# Recognizing the aromatic loops of a DUF3750 protein

A tryptophan on a surface loop, with arginines close by, was the most distinctive residue of this site on the DUF3750 domain-containing protein from Pirellulaceae. A 72-residue, three-helix minibinder was placed against it and then mutated. All structures and binding effects described here were predicted by a model, and experiments might show otherwise.

Target sequence: MTAEAVTVELWAARLPGPFRFAEHCWLLIRRGDQCDRWEVWQDADFGGESWGHLHRNLMAPTAGIRNHPAYFLHRWCDHEAARIAIRTDAAPDSYPWCRTYRYVPGPNSNTFVQWCLEDRYRLSWRSVGAGYARRMRKDGSKQGWGKQ

Starting binder: DKFKQAFTEFVKLIIEDYASDDEDDLDEFFEAKEIAKAFRKFNDFAKDDDDFDLDDLDDLLEDYAKEKGLKF

A model of the two together, with the target as the first chain:
Amino acid sequence: MTAEAVTVELWAARLPGPFRFAEHCWLLIRRGDQCDRWEVWQDADFGGESWGHLHRNLMAPTAGIRNHPAYFLHRWCDHEAARIAIRTDAAPDSYPWCRTYRYVPGPNSNTFVQWCLEDRYRLSWRSVGAGYARRMRKDGSKQGWGKQ
Amino acid sequence: DKFKQAFTEFVKLIIEDYASDDEDDLDEFFEAKEIAKAFRKFNDFAKDDDDFDLDDLDDLLEDYAKEKGLKF
């Protein structure tokens, strides 16, 4: 598969009910006419291709959450998109938390997306759990908070 | 009113943690214990007070985030 025409898109949807201040993020990786949706979900090994809580193509690319529609946040093209896509494709082997899920304090769905993006984009404060990825990157990714 | 207080406490802690984004200061992530405690309190009240209008609080919290120098 050529790396030409690769784009990466960041999408989100609001959580249901009283958690509607918060958002769940995911990445779309588009290569030619192929589109892969990558996300972490609280259900492990549920559908699509799964590696614990990490899923590829569990849901349609722009499927929202219940009655909350998906909305677009950002797009990367060219060299940046290729780097994000390579890291995201490697996530089944290299993402540290495929088998761990906690909405607070993380690791959660937004932890995964922030991990894929590294320093290229800082997820919003509404993306609860995103900060977990950044803090664990500084500590070598295997240190839990409060030191393991 | 308890729900409103628990909601505000929880989300303000999230905003403050986000605003204190100093890569060298892991202690300002707040202890996992404090954020998890606030989440559990909010989550428990959310079941008991469903008629609360959170839209007004969301606007207030966006203003709070702006005070901390954040984009929402």

The binder's first helix lay across target Trp125 and Phe21, and its second covered target Pro18, Phe19, Tyr103 and Val104. Binder aspartates paired with the surrounding arginines. Every mutation was in the binder, and each mutant was made from and compared with the baseline, the best design up to that point.

## The surface around target Phe21 and Val104

Phe39Leu, in the second helix, made the design less likely to bind, by the model. The phenylalanine had rested against target Phe19, Tyr103 and Val104, whereas the mutant could not be placed reliably. Leucine is also hydrophobic, so the ring's reach or flat face probably mattered among these aromatic neighbors.

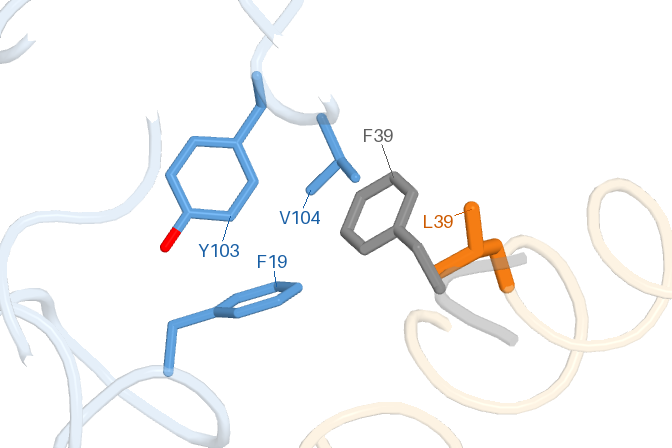
Phe39Leu beside target Phe19, Tyr103 and Val104, with the old side chain in gray, the new one in orange and target residues in blue. Only one of the repeated predictions is pictured each time, with dashes for its possible hydrogen bonds; some don't hold up in repeat predictions, and the text doesn't count them.

Phe3Tyr, Tyr18His, Leu26Ala and Ala32Arg together lowered the predicted likelihood of binding. Binder Tyr18, in the first helix, had been the most engaged of these residues, lying against target Arg122, Ser124 and Trp125 and hydrogen-bonding to the Leu123 backbone. Binder Leu26 had touched target Lys138. No dependable complex emerged, and the loss could not be assigned to one mutation.

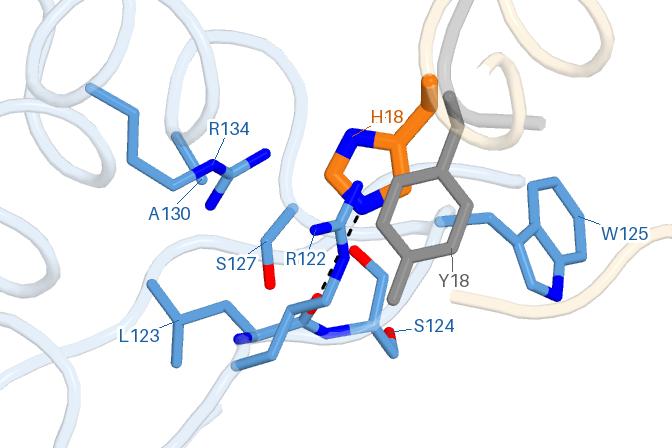
Tyr18His with target Arg122, Leu123, Ser124 and Trp125.

With Phe10Ala, in the first helix, the model judged binding less likely. The ring had contacted target Phe21 and Val104, and without it the binder's position became uncertain. A methyl group presumably left too much of that nonpolar space empty.

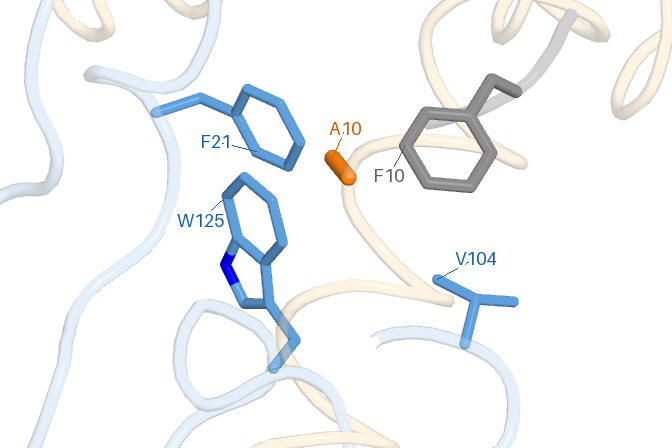
Phe10Ala, overlaid on the baseline pose, near target Phe21, Val104 and Trp125.

The mutant combining Phe10Thr, Val11Leu, Asp22Ala and Phe39Val was also less likely to bind, by the model. It replaced the rings that met target Val104 with short, branched side chains and enlarged binder Val11, which had touched target Phe21 and Trp125. Loss of the rings was a plausible cause, given the single mutants, although there was no trustworthy structure to confirm it.

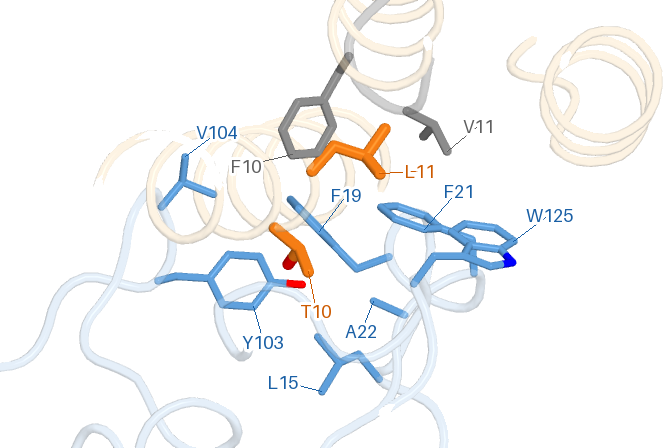
Phe10Thr and Val11Leu, overlaid on the baseline pose, among target Phe19, Phe21, Val104 and Trp125.

## The binder's acidic loop and third helix

Glu23Gln left the predicted chance of binding about the same, and the starting design remained the baseline. This loop residue had made a backbone hydrogen bond with target Lys138, while the glutamine had no lasting partner. Neither that bond nor the negative charge appeared to contribute much.

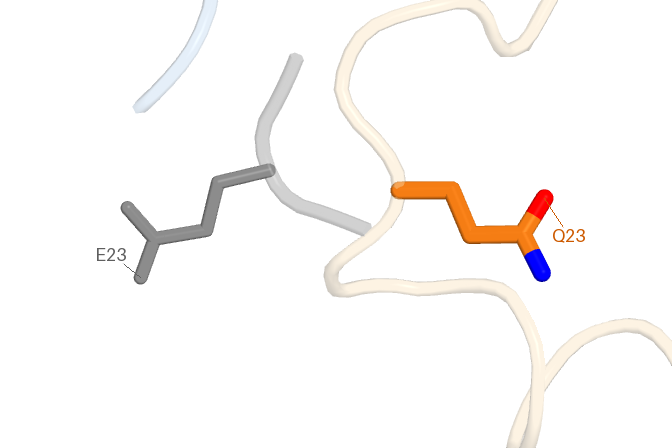
Glu23Gln, with the old binder overlaid on the new pose and no target residue near enough to be drawn.

Leu61Ala, in the third helix, made the design far more likely to bind, by the model, and became the baseline. The leucine had made no steady contact with the target, yet the alanine sat against target Trp125. Elsewhere, binder Leu54 shifted from target Pro18 to Gly17. The smaller side chain may have let the helix settle closer to the indole ring, an example of how removing bulk can create a contact.

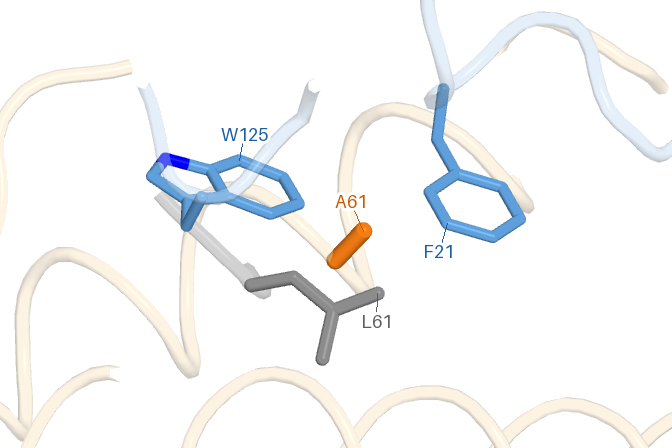
Leu61Ala with target Phe21 and Trp125.

## The rings of the first helix

Phe10Trp, made on the Ala61 baseline, was far less likely to bind in the prediction. Phenylalanine had fitted against target Phe21 and Val104, but the model found no convincing arrangement with tryptophan. Since alanine had also fared poorly, the position seemed to have both a lower and an upper size limit.

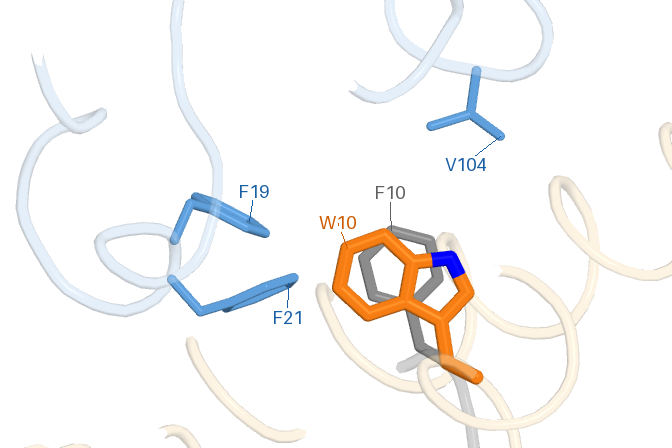
Phe10Trp beside target Phe19, Phe21 and Val104.

Combining Phe10Tyr, Asp21Asn and Phe39Ala reduced the modelled likelihood of binding. Binder Tyr10 kept the old ring's contacts and added target Phe19, but Ala39 reached only target Val104, giving up Phe19 and Tyr103. In the binder's loop, neutral Asn21 lost the salt bridges to target Arg122 and Arg134, although neighboring Asp22 took up Arg122. The missing ring at position 39 fitted the earlier results, but the lost charge could also have contributed.

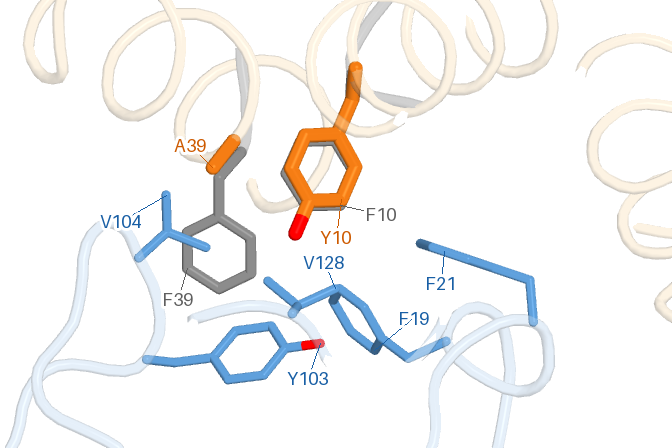
Phe10Tyr and Phe39Ala among target Phe19, Phe21, Tyr103 and Val104.

By the model, Tyr18Arg made binding far less likely. The arginine preserved the hydrogen bonds with target Arg122 and Leu123, but it left Ser124 and Trp125 and brought a positive charge close to Arg122. Distant contacts also disappeared, including binder Asp58 with target Arg20 and binder Lys71 with target Trp125. New ones from binder Asp21, Asp22 and Phe29 did not compensate. Charge repulsion, perhaps together with the lost tryptophan contact, offered a reasonable explanation.

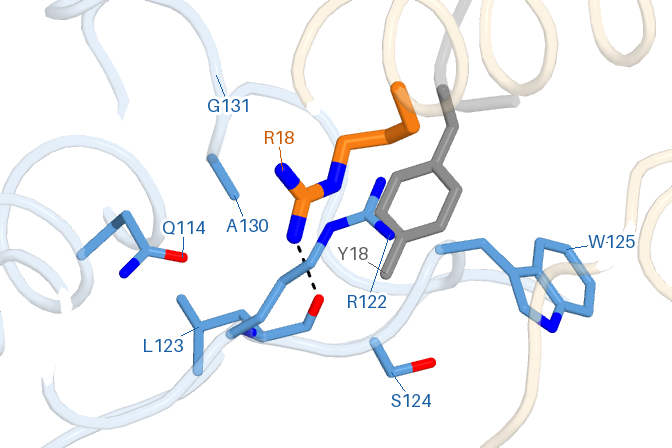
Tyr18Arg with target Arg122, Leu123, Ser124 and Trp125.

## Around target Arg20 and Arg122

The mutant carrying Asp55Thr, Asp58Asn and Phe72Leu was predicted to be far less likely to bind. In the baseline, both third-helix aspartates had paired with target Arg20, while the terminal Phe72 only grazed target Trp125 and Arg126. The mutant had no reliable placement. Neutralizing the partners of Arg20 was the likeliest cause, though it was not tested separately.

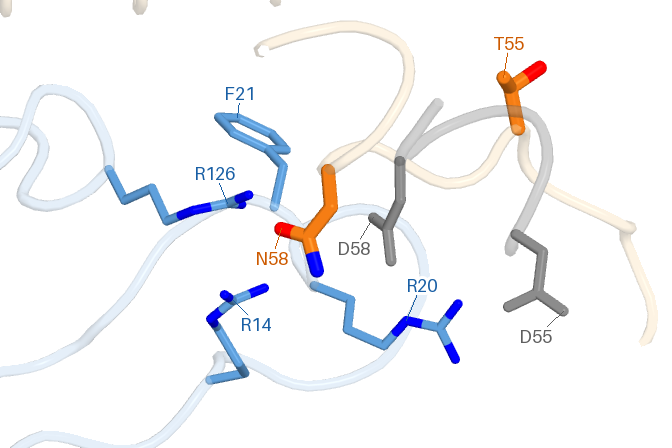
Asp55Thr and Asp58Asn, overlaid on the baseline pose, near target Arg14, Arg20, Phe21 and Arg126.

Lys33Phe, Phe42Ser, Leu54Glu and Leu70Ile together brought a large fall in the computed likelihood of binding. Binder Phe42 had covered target Pro18 and Phe19, binder Leu54 had lain along target Gly17 and Arg20, and binder Leu70 had touched target Trp125. Polar groups at 42 and 54 may have been costly to bury, even with an arginine nearby, but the complex was too uncertain to tell.

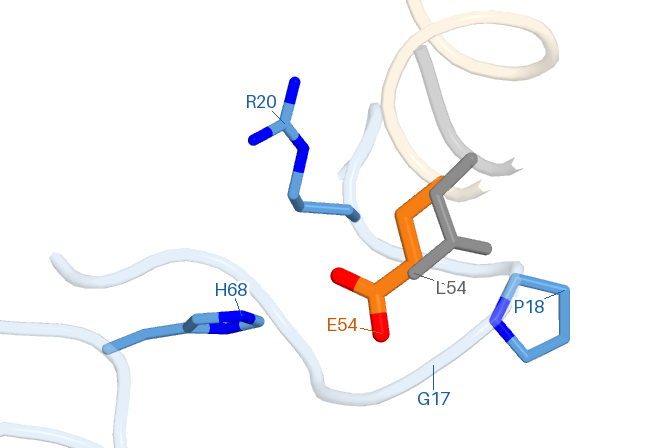
Leu54Glu beside target Gly17, Pro18, Arg20 and His68.

After Asp21Ser, Phe30Trp, Asp55Gly and Ala65Val, the design was again far less likely to bind, by the model. These mutations removed carboxylates that had paired with target Arg122, Arg134 and Arg20, put a flexible glycine into the third helix, and enlarged an alanine lying against target Trp125. Any of these could have hurt, and no credible pose was available to distinguish them.

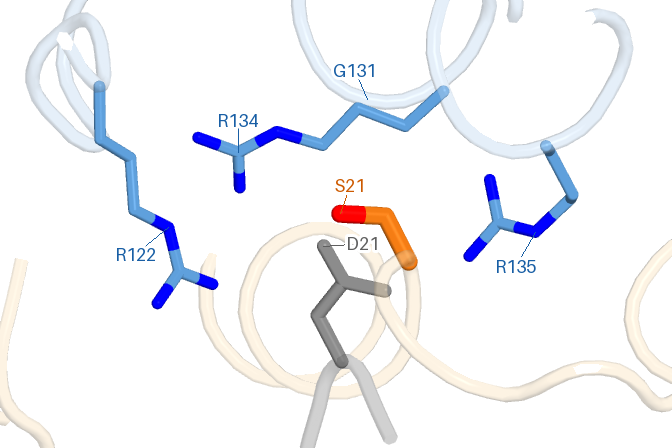
Asp21Ser with target Arg122, Gly131, Arg134 and Arg135.

## The second helix and its flanking loops

Phe29Arg, Phe30Tyr and Lys33Arg made no appreciable difference to the predicted likelihood of binding and were not kept. Binder Phe29 had only brushed target Arg135, and none of the new residues held a steady contact. This stretch, where the loop entered the second helix, probably tolerated added positive charge because it lay outside the main interface.

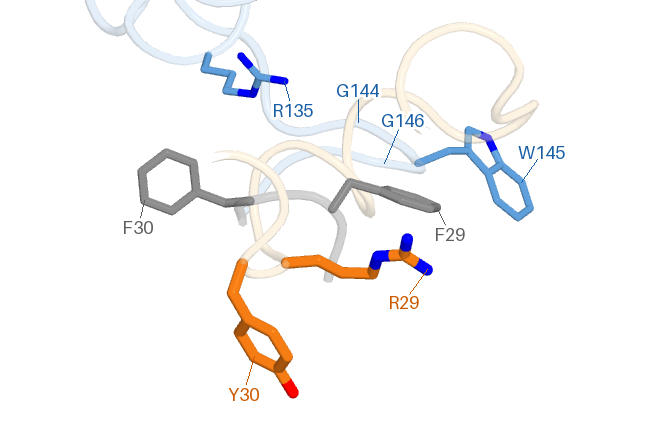
Phe29Arg and Phe30Tyr near target Arg135, Gly144, Trp145 and Gly146.

Ile15Val, Ala32Leu, Phe42Ala and Phe52Tyr gave a mutant that the model found more likely to bind, and all were carried forward. Binder Leu32 extended beyond target Pro105 to Tyr132 and Arg135, while Val15 stayed on target Trp125. Binder Ala42 retained target Phe19 but released Pro18, which binder Tyr52 now touched. Binder Phe7 and Phe10 also gained contact with target Phe19, and Leu54 left target Gly17. The broader nonpolar coverage may have explained the gain, though no mutation could be credited alone.

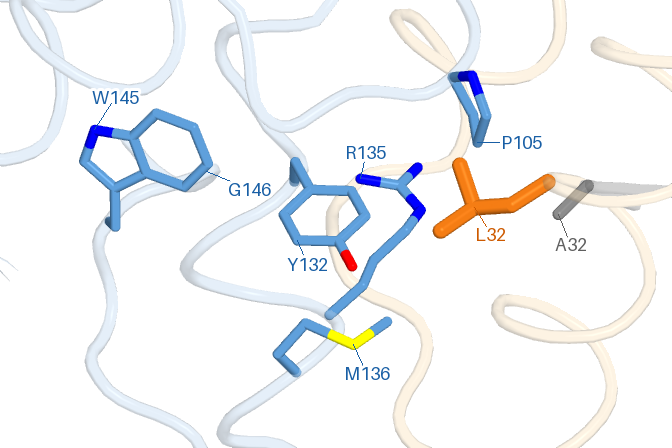
Ala32Leu among target Pro105, Tyr132, Arg135 and Met136.

## The charged rim and its neighbors

With Phe10Tyr, Asp21Asn, Asp58Gly and Glu62Asp, binding was about as likely as before, by the model, so the baseline stood. Binder Tyr10 held target Phe19 and Phe21 but not Val104, and binder Asp62 preserved a salt bridge to target Arg126. The salt bridges from binder positions 21 and 58 vanished, as did the contact of Ala61 with target Trp125, while binder Leu54 gained target Gly17 and Pro18. The contacts did not readily explain why these losses cost so little. The result did point toward Phe39Ala as the liability in the earlier mutant that shared Phe10Tyr and Asp21Asn.

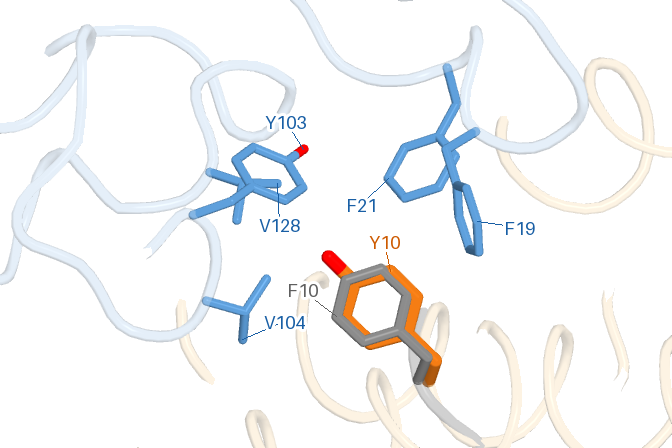
Phe10Tyr with target Phe19, Phe21, Tyr103, Val104 and Val128.

Asp21Glu, Ala36Glu and Phe72Val raised the predicted likelihood of binding and entered the baseline. In the second helix, Ala36 had touched only target Val104. The glutamate lay along target Val104 and Pro105 and formed a salt bridge with Arg102, a setting suited to its nonpolar stem and charged tip. Binder Val72 gained a backbone hydrogen bond with target Arg126. Binder Glu21 kept target Arg122 but lost Arg134, and Asp58 lost a hydrogen bond to the backbone of target Phe21. The new salt bridge was an attractive explanation, but its effect was not isolated.

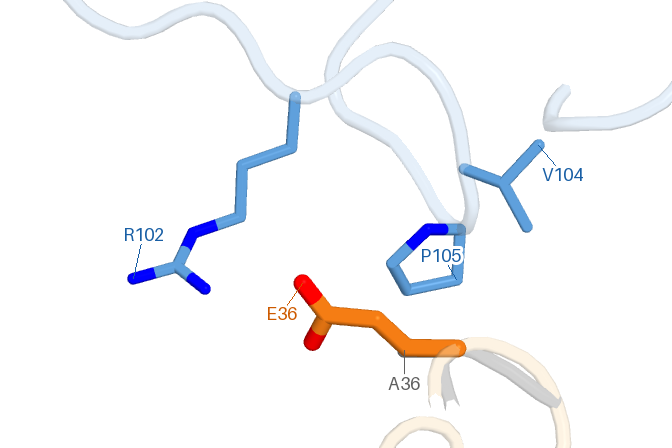
Ala36Glu beside target Arg102, Val104 and Pro105.

Tyr18Gln, Glu23Asp, Asp24Arg and Phe30Ser left the modelled chance of binding essentially unchanged and were not retained. Binder Gln18 still touched target Trp125 and hydrogen-bonded to the Leu123 backbone, although it lost Arg122 and Ser124. Binder Asp23 and Ser30 had no steady partners. Binder Arg24 approached the like-charged target Arg135, a cost perhaps offset as binder Glu21 paired with target Arg134 and binder Leu26 met Arg135. In this setting, position 18 appeared not to require a ring.

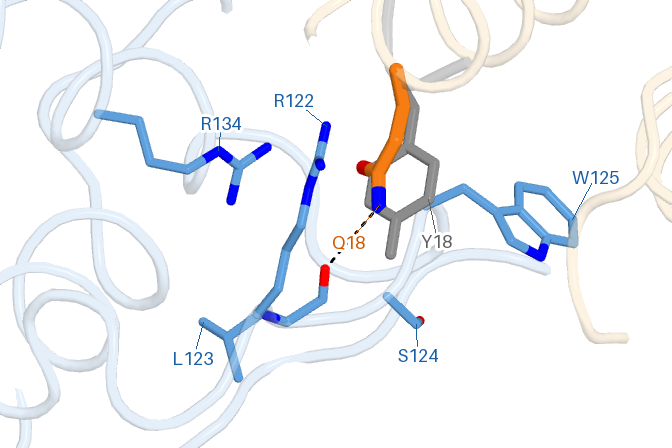
Tyr18Gln with target Arg122, Leu123, Ser124 and Trp125.

## The interface as a whole

The best design carried Ile15Val, Asp21Glu, Ala32Leu, Ala36Glu, Phe42Ala, Phe52Tyr, Leu61Ala and Phe72Val. By the model, it was far more likely to bind than the starting design, and its interface was predicted with confidence.

Final binder: DKFKQAFTEFVKLIVEDYASEDEDDLDEFFELKEIEKAFRKANDFAKDDDDYDLDDLDDLAEDYAKEKGLKV

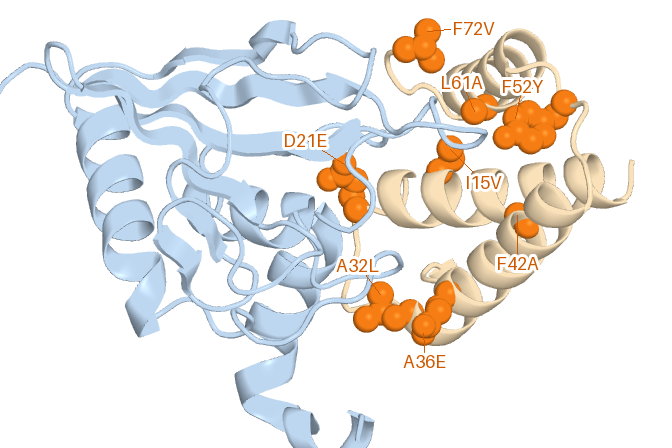
The final complex, with the target in pale blue, the binder in pale orange and side chains that differ from the start as orange spheres.

The predictions favored an aromatic core over target Phe19, Phe21, Tyr103 and Val104, with phenylalanine at binder position 39 and a similarly sized ring at 10. Against target Trp125 they favored a small side chain at 61, the only gain traced to a single mutation, and a neutral hydrogen-bonding residue such as tyrosine or glutamine at 18. With less certainty, because the evidence came from combined mutations, they favored leucines at 32 and 54, glutamate at 36 facing target Arg102, and aspartate at 55 facing target Arg20.

The changes to avoid were shrinking the side chains at 10 or 39, putting tryptophan at 10, placing a positive charge at 18 and, probably, stripping target Arg20 of its acidic partners. Overall, the model preferred a closely fitted nonpolar center, bordered by carboxylates within reach of the target's arginines.